User: The target is a DUF5666 domain-containing protein from Pseudomonadota.

Target sequence: MRRTGTVAAIAPEQGLAAIATIDRGFTIIELTSDWALTPGDSIAWEEGDALGFETYENLSKGTRDEVFVQEHDVDEGTMRIRLMP

Starting minibinder: SEEERTRLGKFQILKKWVNELRDEYLENIDTIDAPDWKAKTLRKLRILAIYFASSPALSAVALNMYDQVLNRATTAKWILDIVLDLFDDFANQ

Structure prediction before any mutation:
Amino acid sequence: MRRTGTVAAIAPEQGLAAIATIDRGFTIIELTSDWALTPGDSIAWEEGDALGFETYENLSKGTRDEVFVQEHDVDEGTMRIRLMP
Amino acid sequence: SEEERTRLGKFQILKKWVNELRDEYLENIDTIDAPDWKAKTLRKLRILAIYFASSPALSAVALNMYDQVLNRATTAKWILDIVLDLFDDFANQ
């Protein structure tokens, strides 16, 4: 199932980003390259529940790249812990 | 158990990645730049090893793949063969 979300936070030292989804959850990804993400960017992916290496699309920038998906649907508290250095 | 479900899910992530690596090799056999592909493969293995930290057996497999690819592989085929051989050994235990 295709899902979308908005970049809510980036932890550049760890190479992590949190994507807020419409159900108030967060998807935690690890960047595998220098793929550009900015808070507020719209992100889409096709395998909504999948973890591991997946291709994500940045709709705001018209780019796509492979990311490592660590978790889906975590709450804000968990997201904050994951992004801590 | 929750621990068993988590370990099984992480094994499937490794298996999926191994299959994707093989497919990538086969689809790009004439165009792969071996040094570049080696660097990308090592980065992904490092990510996997860290993600698998809670499962020592899976972490050890990913680290062994990393070490052997780093120290031995000079061609794309060798990179793939190392990963496939070590995955098969682990999966058949």

Model: All structures here, and all verdicts on binding, are computed rather than measured.

User: Is the candidate changing binder tyrosine 51 to phenylalanine worth synthesizing for tighter binding?

Model: No, it is predicted to bind far worse. In the parent, the best design so far, Tyr51 on helix 2 rests against target Phe68 and Gln70 and hydrogen-bonds to the Gln70 backbone. Phenylalanine lacks the hydroxyl for that bond, a plausible cause, though the candidate has no reliable pose to inspect.

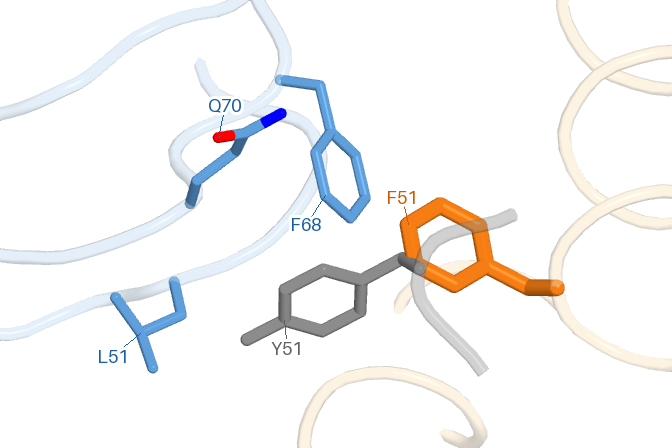
Tyrosine 51 to phenylalanine, overlaid on the parent's pose, with the old side chain gray, the new orange, and target Leu51, Phe68 and Gln70 blue. Throughout, dashed lines are the polar contacts of just the one model drawn; the text goes by what most predictions agree on, which may be fewer bonds.

User: Good or bad for binding: tyrosine 51 to tryptophan?

Model: Very bad, by prediction. The binder cannot be placed with confidence. A larger ring apparently cannot reproduce tyrosine's fit against target Phe68 and Gln70.

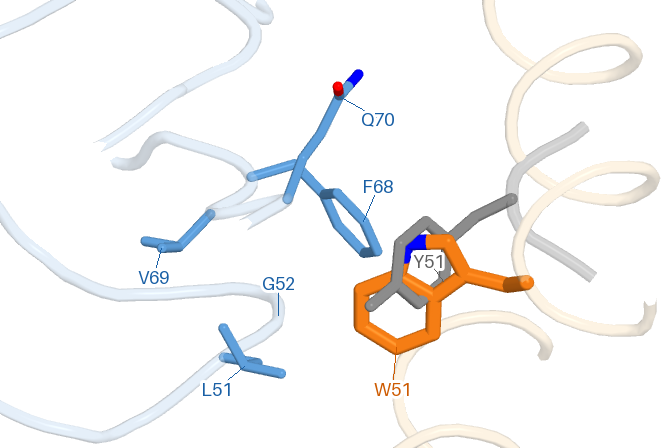
Tyrosine 51 to tryptophan, with target Leu51, Phe68, Val69 and Gln70.

User: Does isoleucine 13 to valine, with tyrosine 51 to phenylalanine, give better affinity than the parent has?

Model: No, much poorer predicted affinity. The parent's Ile13, on helix 1, touches target Leu51 and Phe68, and valine has less reach. But no dependable pose emerges, and Phe51 is very damaging alone, so valine's share is unknown.

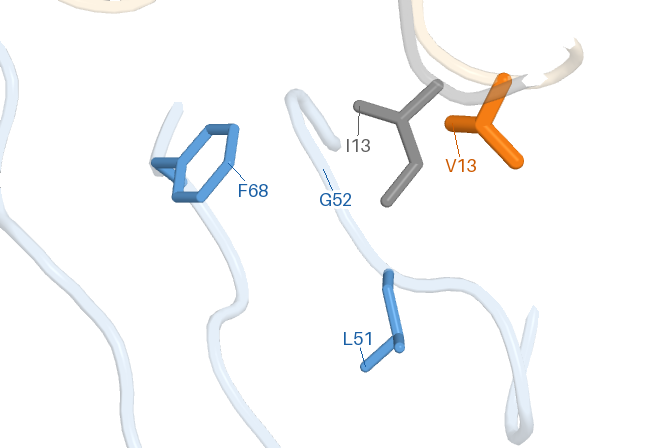
Isoleucine 13 to valine, overlaid on the parent's pose, with target Leu51, Gly52 and Phe68.

User: Is glycine 9 to leucine worth making?

Model: Yes, predicted binding is far better, and this becomes the parent. Neither residue makes a steady target contact in this comparison, so contacts do not explain the gain. Leucine favors helices much more than glycine does and may stabilize helix 1.

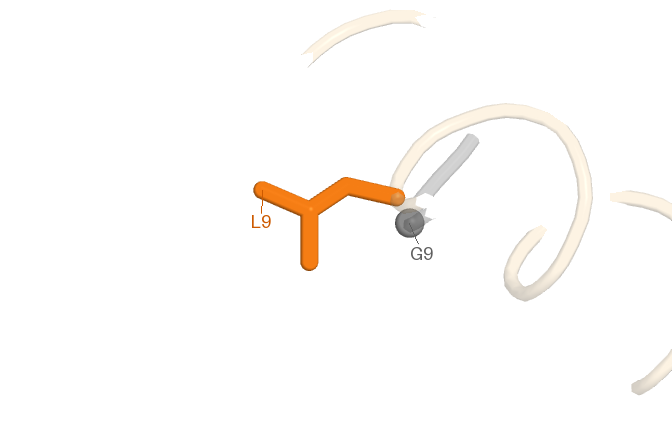
Glycine 9 to leucine, with no target residue near enough to draw.

User: Good or bad: glutamate 20 to methionine?

Model: Bad, with a large predicted loss. Glu20, on helix 1, sits near the like-charged target Glu66. Methionine removes that repulsion, but the binder adopts a different pose, with Met20 against target Gln70 and Arg82. A hydrophobic side chain here may encourage a poorer arrangement.

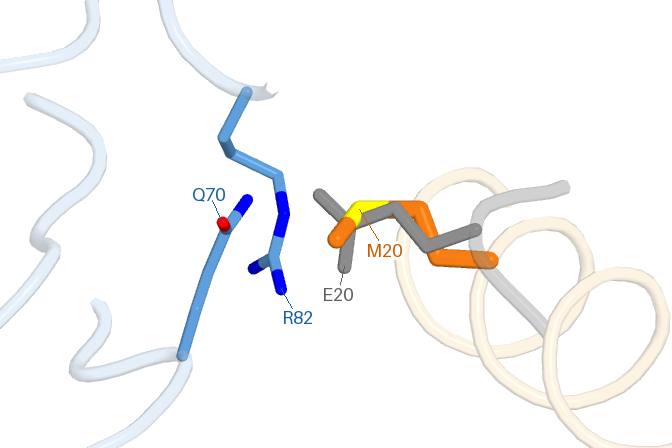
Glutamate 20 to methionine, with the parent overlaid on the new pose beside target Gln70 and Arg82.

User: Does lysine 16 to tryptophan, plus leucine 48 to tyrosine, improve affinity?

Model: No, computed affinity falls sharply. In the parent, Lys16 forms a salt bridge with target Glu54, while Leu48 nestles against target Phe53 and Phe68. The candidate has no trustworthy pose. Lost charge pairing or crowding could be responsible, and the two substitutions cannot be separated.

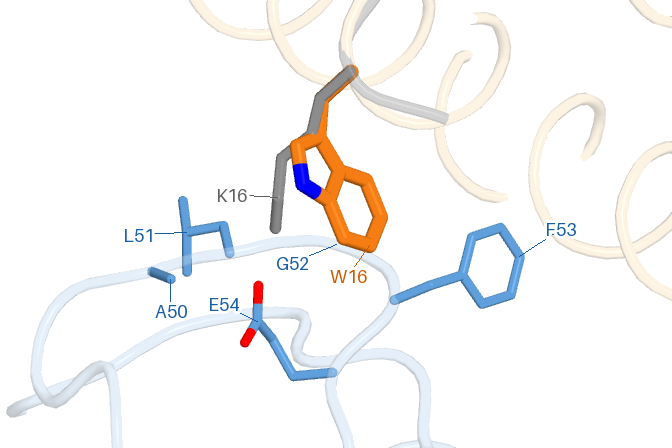
Lysine 16 to tryptophan, overlaid on the parent's pose, with target Ala50 through Glu54.

User: Is a candidate with tryptophan 17 to phenylalanine and isoleucine 50 to arginine worth synthesizing?

Model: Likely yes: it is predicted to bind better, and both substitutions carry forward. Phe17 keeps tryptophan's contact with target Phe53. Ile50 has no lasting target contact, whereas Arg50 forms a salt bridge with target Glu30. That pairing may help, but neither substitution is assessed alone.

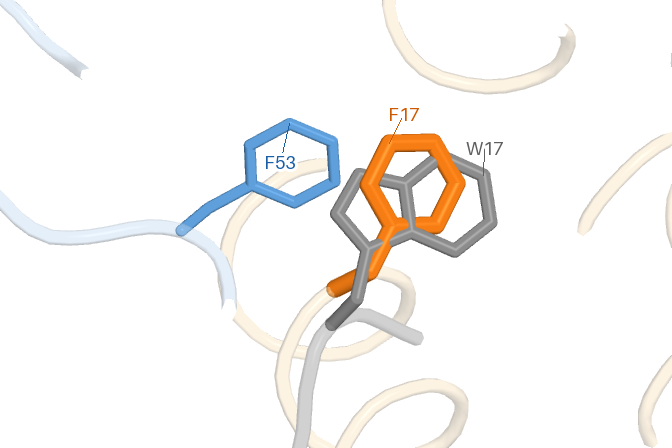
Tryptophan 17 to phenylalanine, with target Phe53.

User: Is arginine 43 to tryptophan good or bad?

Model: Bad; modelled binding is far weaker. Both side chains, on helix 2, touch target Thr32 and hydrogen-bond to its backbone, so local contacts offer no explanation. Elsewhere, binder Ile13 loses target Gly52, and binder Lys16 moves its hydrogen bond from the backbone of target Phe53 to that of Leu51.

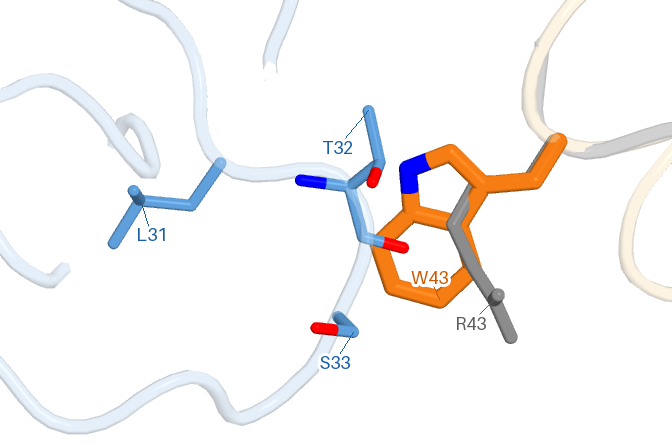
Arginine 43 to tryptophan, with target Leu31, Thr32 and Ser33.

User: Does phenylalanine 17 to aspartate beat the parent's affinity?

Model: No, expected affinity is much poorer. Asp17 still touches target Phe53, adding a bond to its backbone and a contact with Gly52, but burying a charge in place of an aromatic ring is probably costly. Among other shifts, binder Ile13 loses target Gly52 and Phe68, and binder Glu24 approaches the like-charged target Glu66.

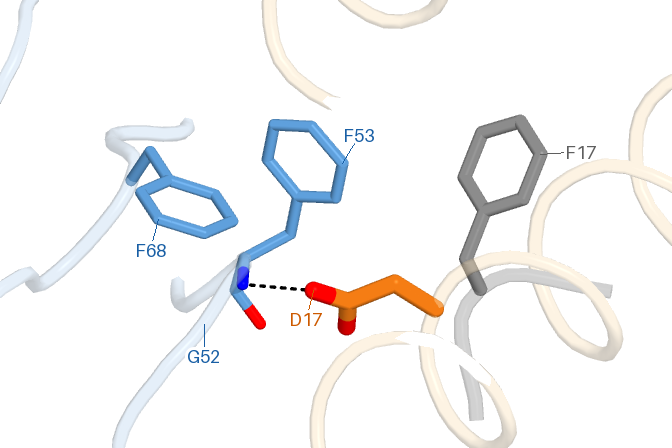
Phenylalanine 17 to aspartate, with target Gly52, Phe53 and Phe68.

User: Would isoleucine 47 to methionine merit synthesis?

Model: No, it is predicted to bind worse. Ile47, on helix 2, lies against target Glu30, Phe53 and Phe68. Methionine keeps these and also reaches target Thr32, but its flexible chain may fit less snugly than branched isoleucine.

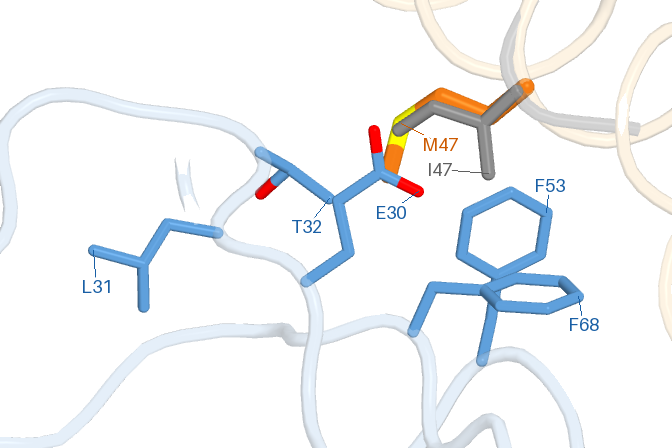
Isoleucine 47 to methionine, with target Glu30, Thr32, Phe53 and Phe68.

User: Good or bad: glutamate 20 to aspartate?

Model: Neither; predicted binding is about the same, so the parent stays. The shorter Asp20 avoids target Glu66 but finds no steady partner, and binder Lys16 loses its salt bridge with target Glu54. These effects may cancel.

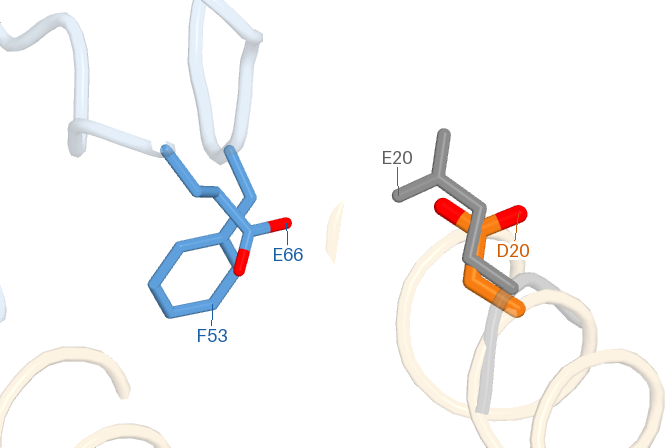
Glutamate 20 to aspartate, with target Phe53 and Glu66.

User: Does isoleucine 13 to phenylalanine raise affinity?

Model: No, modelled affinity drops steeply. Ile13 touches target Leu51, Gly52 and Phe68, while the ring keeps only Leu51. Binder Leu48 also loses target Phe68, and binder Arg43 and Tyr51 lose their bonds to the target backbone, suggesting that the extra bulk disturbs helix 2 as well.

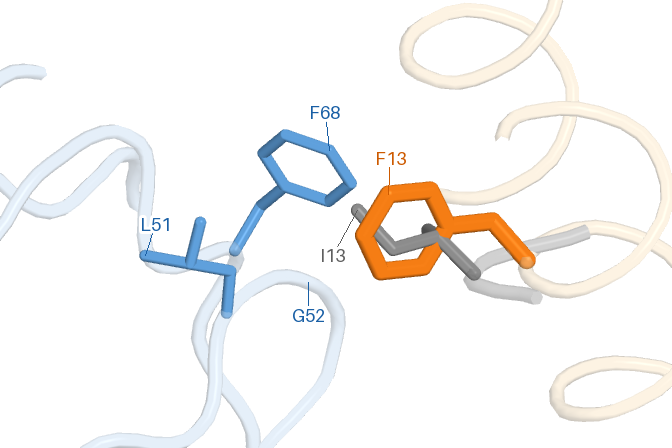
Isoleucine 13 to phenylalanine, with target Leu51, Gly52 and Phe68.

User: Is tyrosine 51 to arginine worth making?

Model: No, expect far weaker binding. Arg51 still lies against target Phe68 and Gln70 but lacks the bond to the Gln70 backbone. Together with the phenylalanine and tryptophan results, this suggests the site needs both tyrosine's ring and its well-placed hydroxyl.

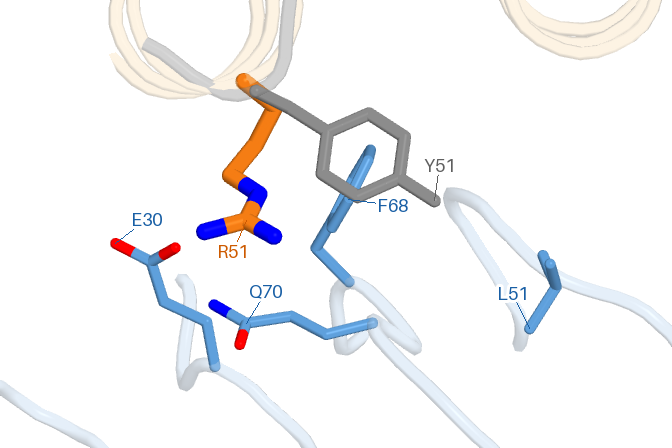
Tyrosine 51 to arginine, with target Glu30, Leu51, Phe68 and Gln70.

User: Good or bad for binding: isoleucine 47 to histidine?

Model: Bad, by a wide predicted margin. His47 keeps isoleucine's neighbors and adds a hydrogen bond to target Glu30, while binder Arg43 loses its bond to target Thr32. The new bond probably cannot repay the cost of burying a polar ring against target Phe53 and Phe68.

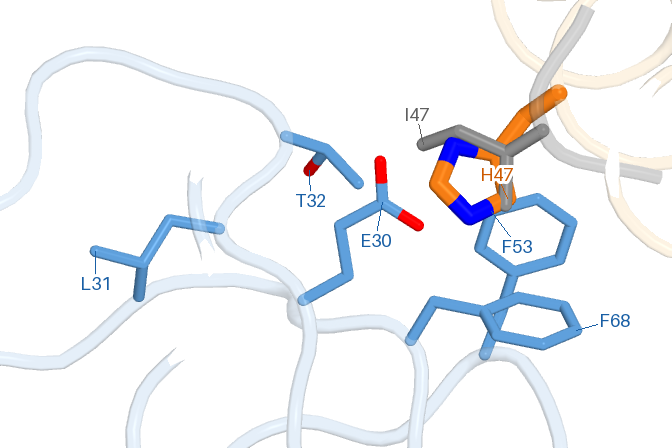
Isoleucine 47 to histidine, with target Glu30, Thr32, Phe53 and Phe68.

User: Does glutamate 20 to glutamine give better affinity than the parent has?

Model: Yes, better predicted affinity, making this the new parent. The neutral amide removes the repulsion with target Glu66 and hydrogen-bonds to the backbone of target Phe53, while binder Lys16 switches from that backbone to target Leu51's. Since methionine and aspartate bring no gain, the new bond probably matters beyond relieving repulsion.

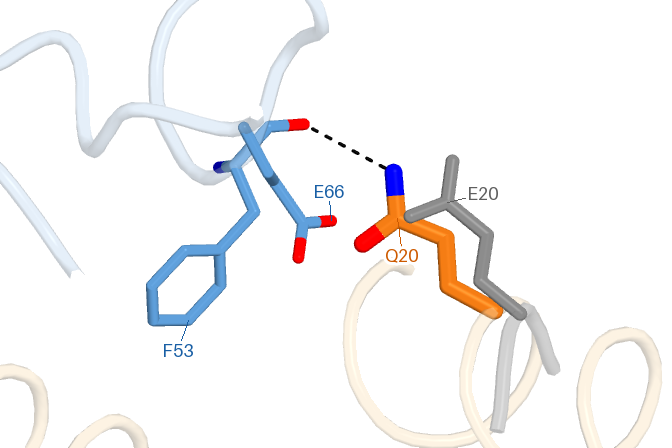
Glutamate 20 to glutamine, with target Phe53 and Glu66.

User: Is leucine 42 to alanine worth synthesizing?

Model: Probably not; computed binding looks unchanged, and the parent stays. Neither side chain at this helix 2 position consistently touches the target, which may be why the substitution matters little.

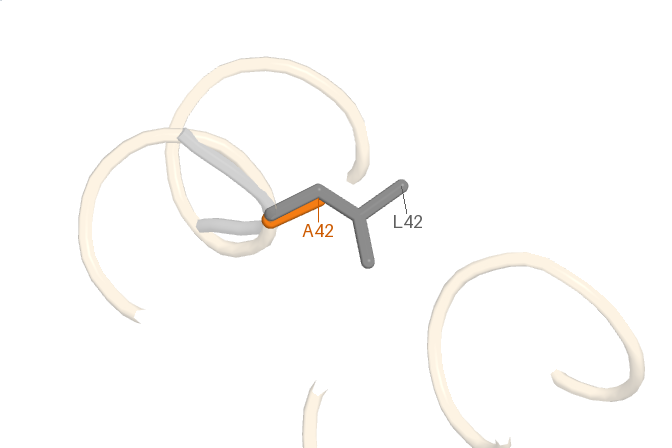
Leucine 42 to alanine, with no target residue near enough to draw.

User: Which design is best overall?

Model: The one combining glycine 9 to leucine, tryptophan 17 to phenylalanine, glutamate 20 to glutamine and isoleucine 50 to arginine. It is predicted to bind far better than the start, with a confidently modelled interface.

Its sequence: SEEERTRLLKFQILKKFVNQLRDEYLENIDTIDAPDWKAKTLRKLRILARYFASSPALSAVALNMYDQVLNRATTAKWILDIVLDLFDDFANQ

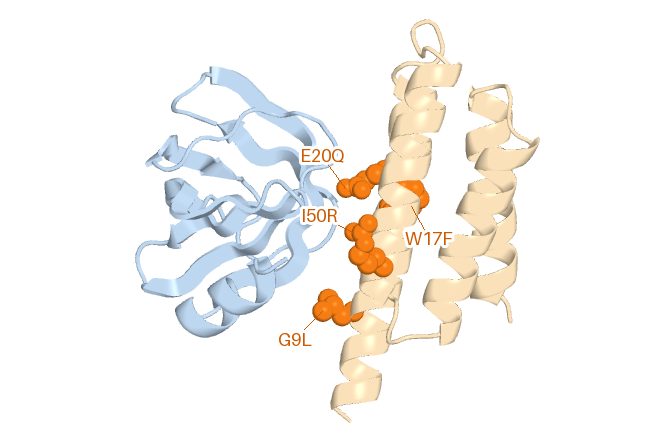
The whole final complex, with the target pale blue, the binder pale orange, and side chains that differ from the start as orange spheres.

User: What does this target want from a binder?

Model: The predictions favor closely fitted hydrophobic cover for target Leu51, Phe53 and Phe68. The binder supplies branched Ile13 and Ile47, an aromatic ring at 17, and Leu48. Leu9 may steady its helix, and it touches target Leu51 in the final model.

Around that core, they favor hydrogen bonds to the target backbone: binder Tyr51 to Gln70, Gln20 to Phe53, and Arg43 to Thr32. Binder Lys16, Lys44 and Arg50 pair with target Glu54, Glu66 and Glu30 respectively, though no candidate isolates their contributions.

They argue against replacing binder Tyr51, and against glycine at 9, a bulky ring at 13 or 43, aspartate at 17, methionine at 20, and flexible or polar side chains at 47.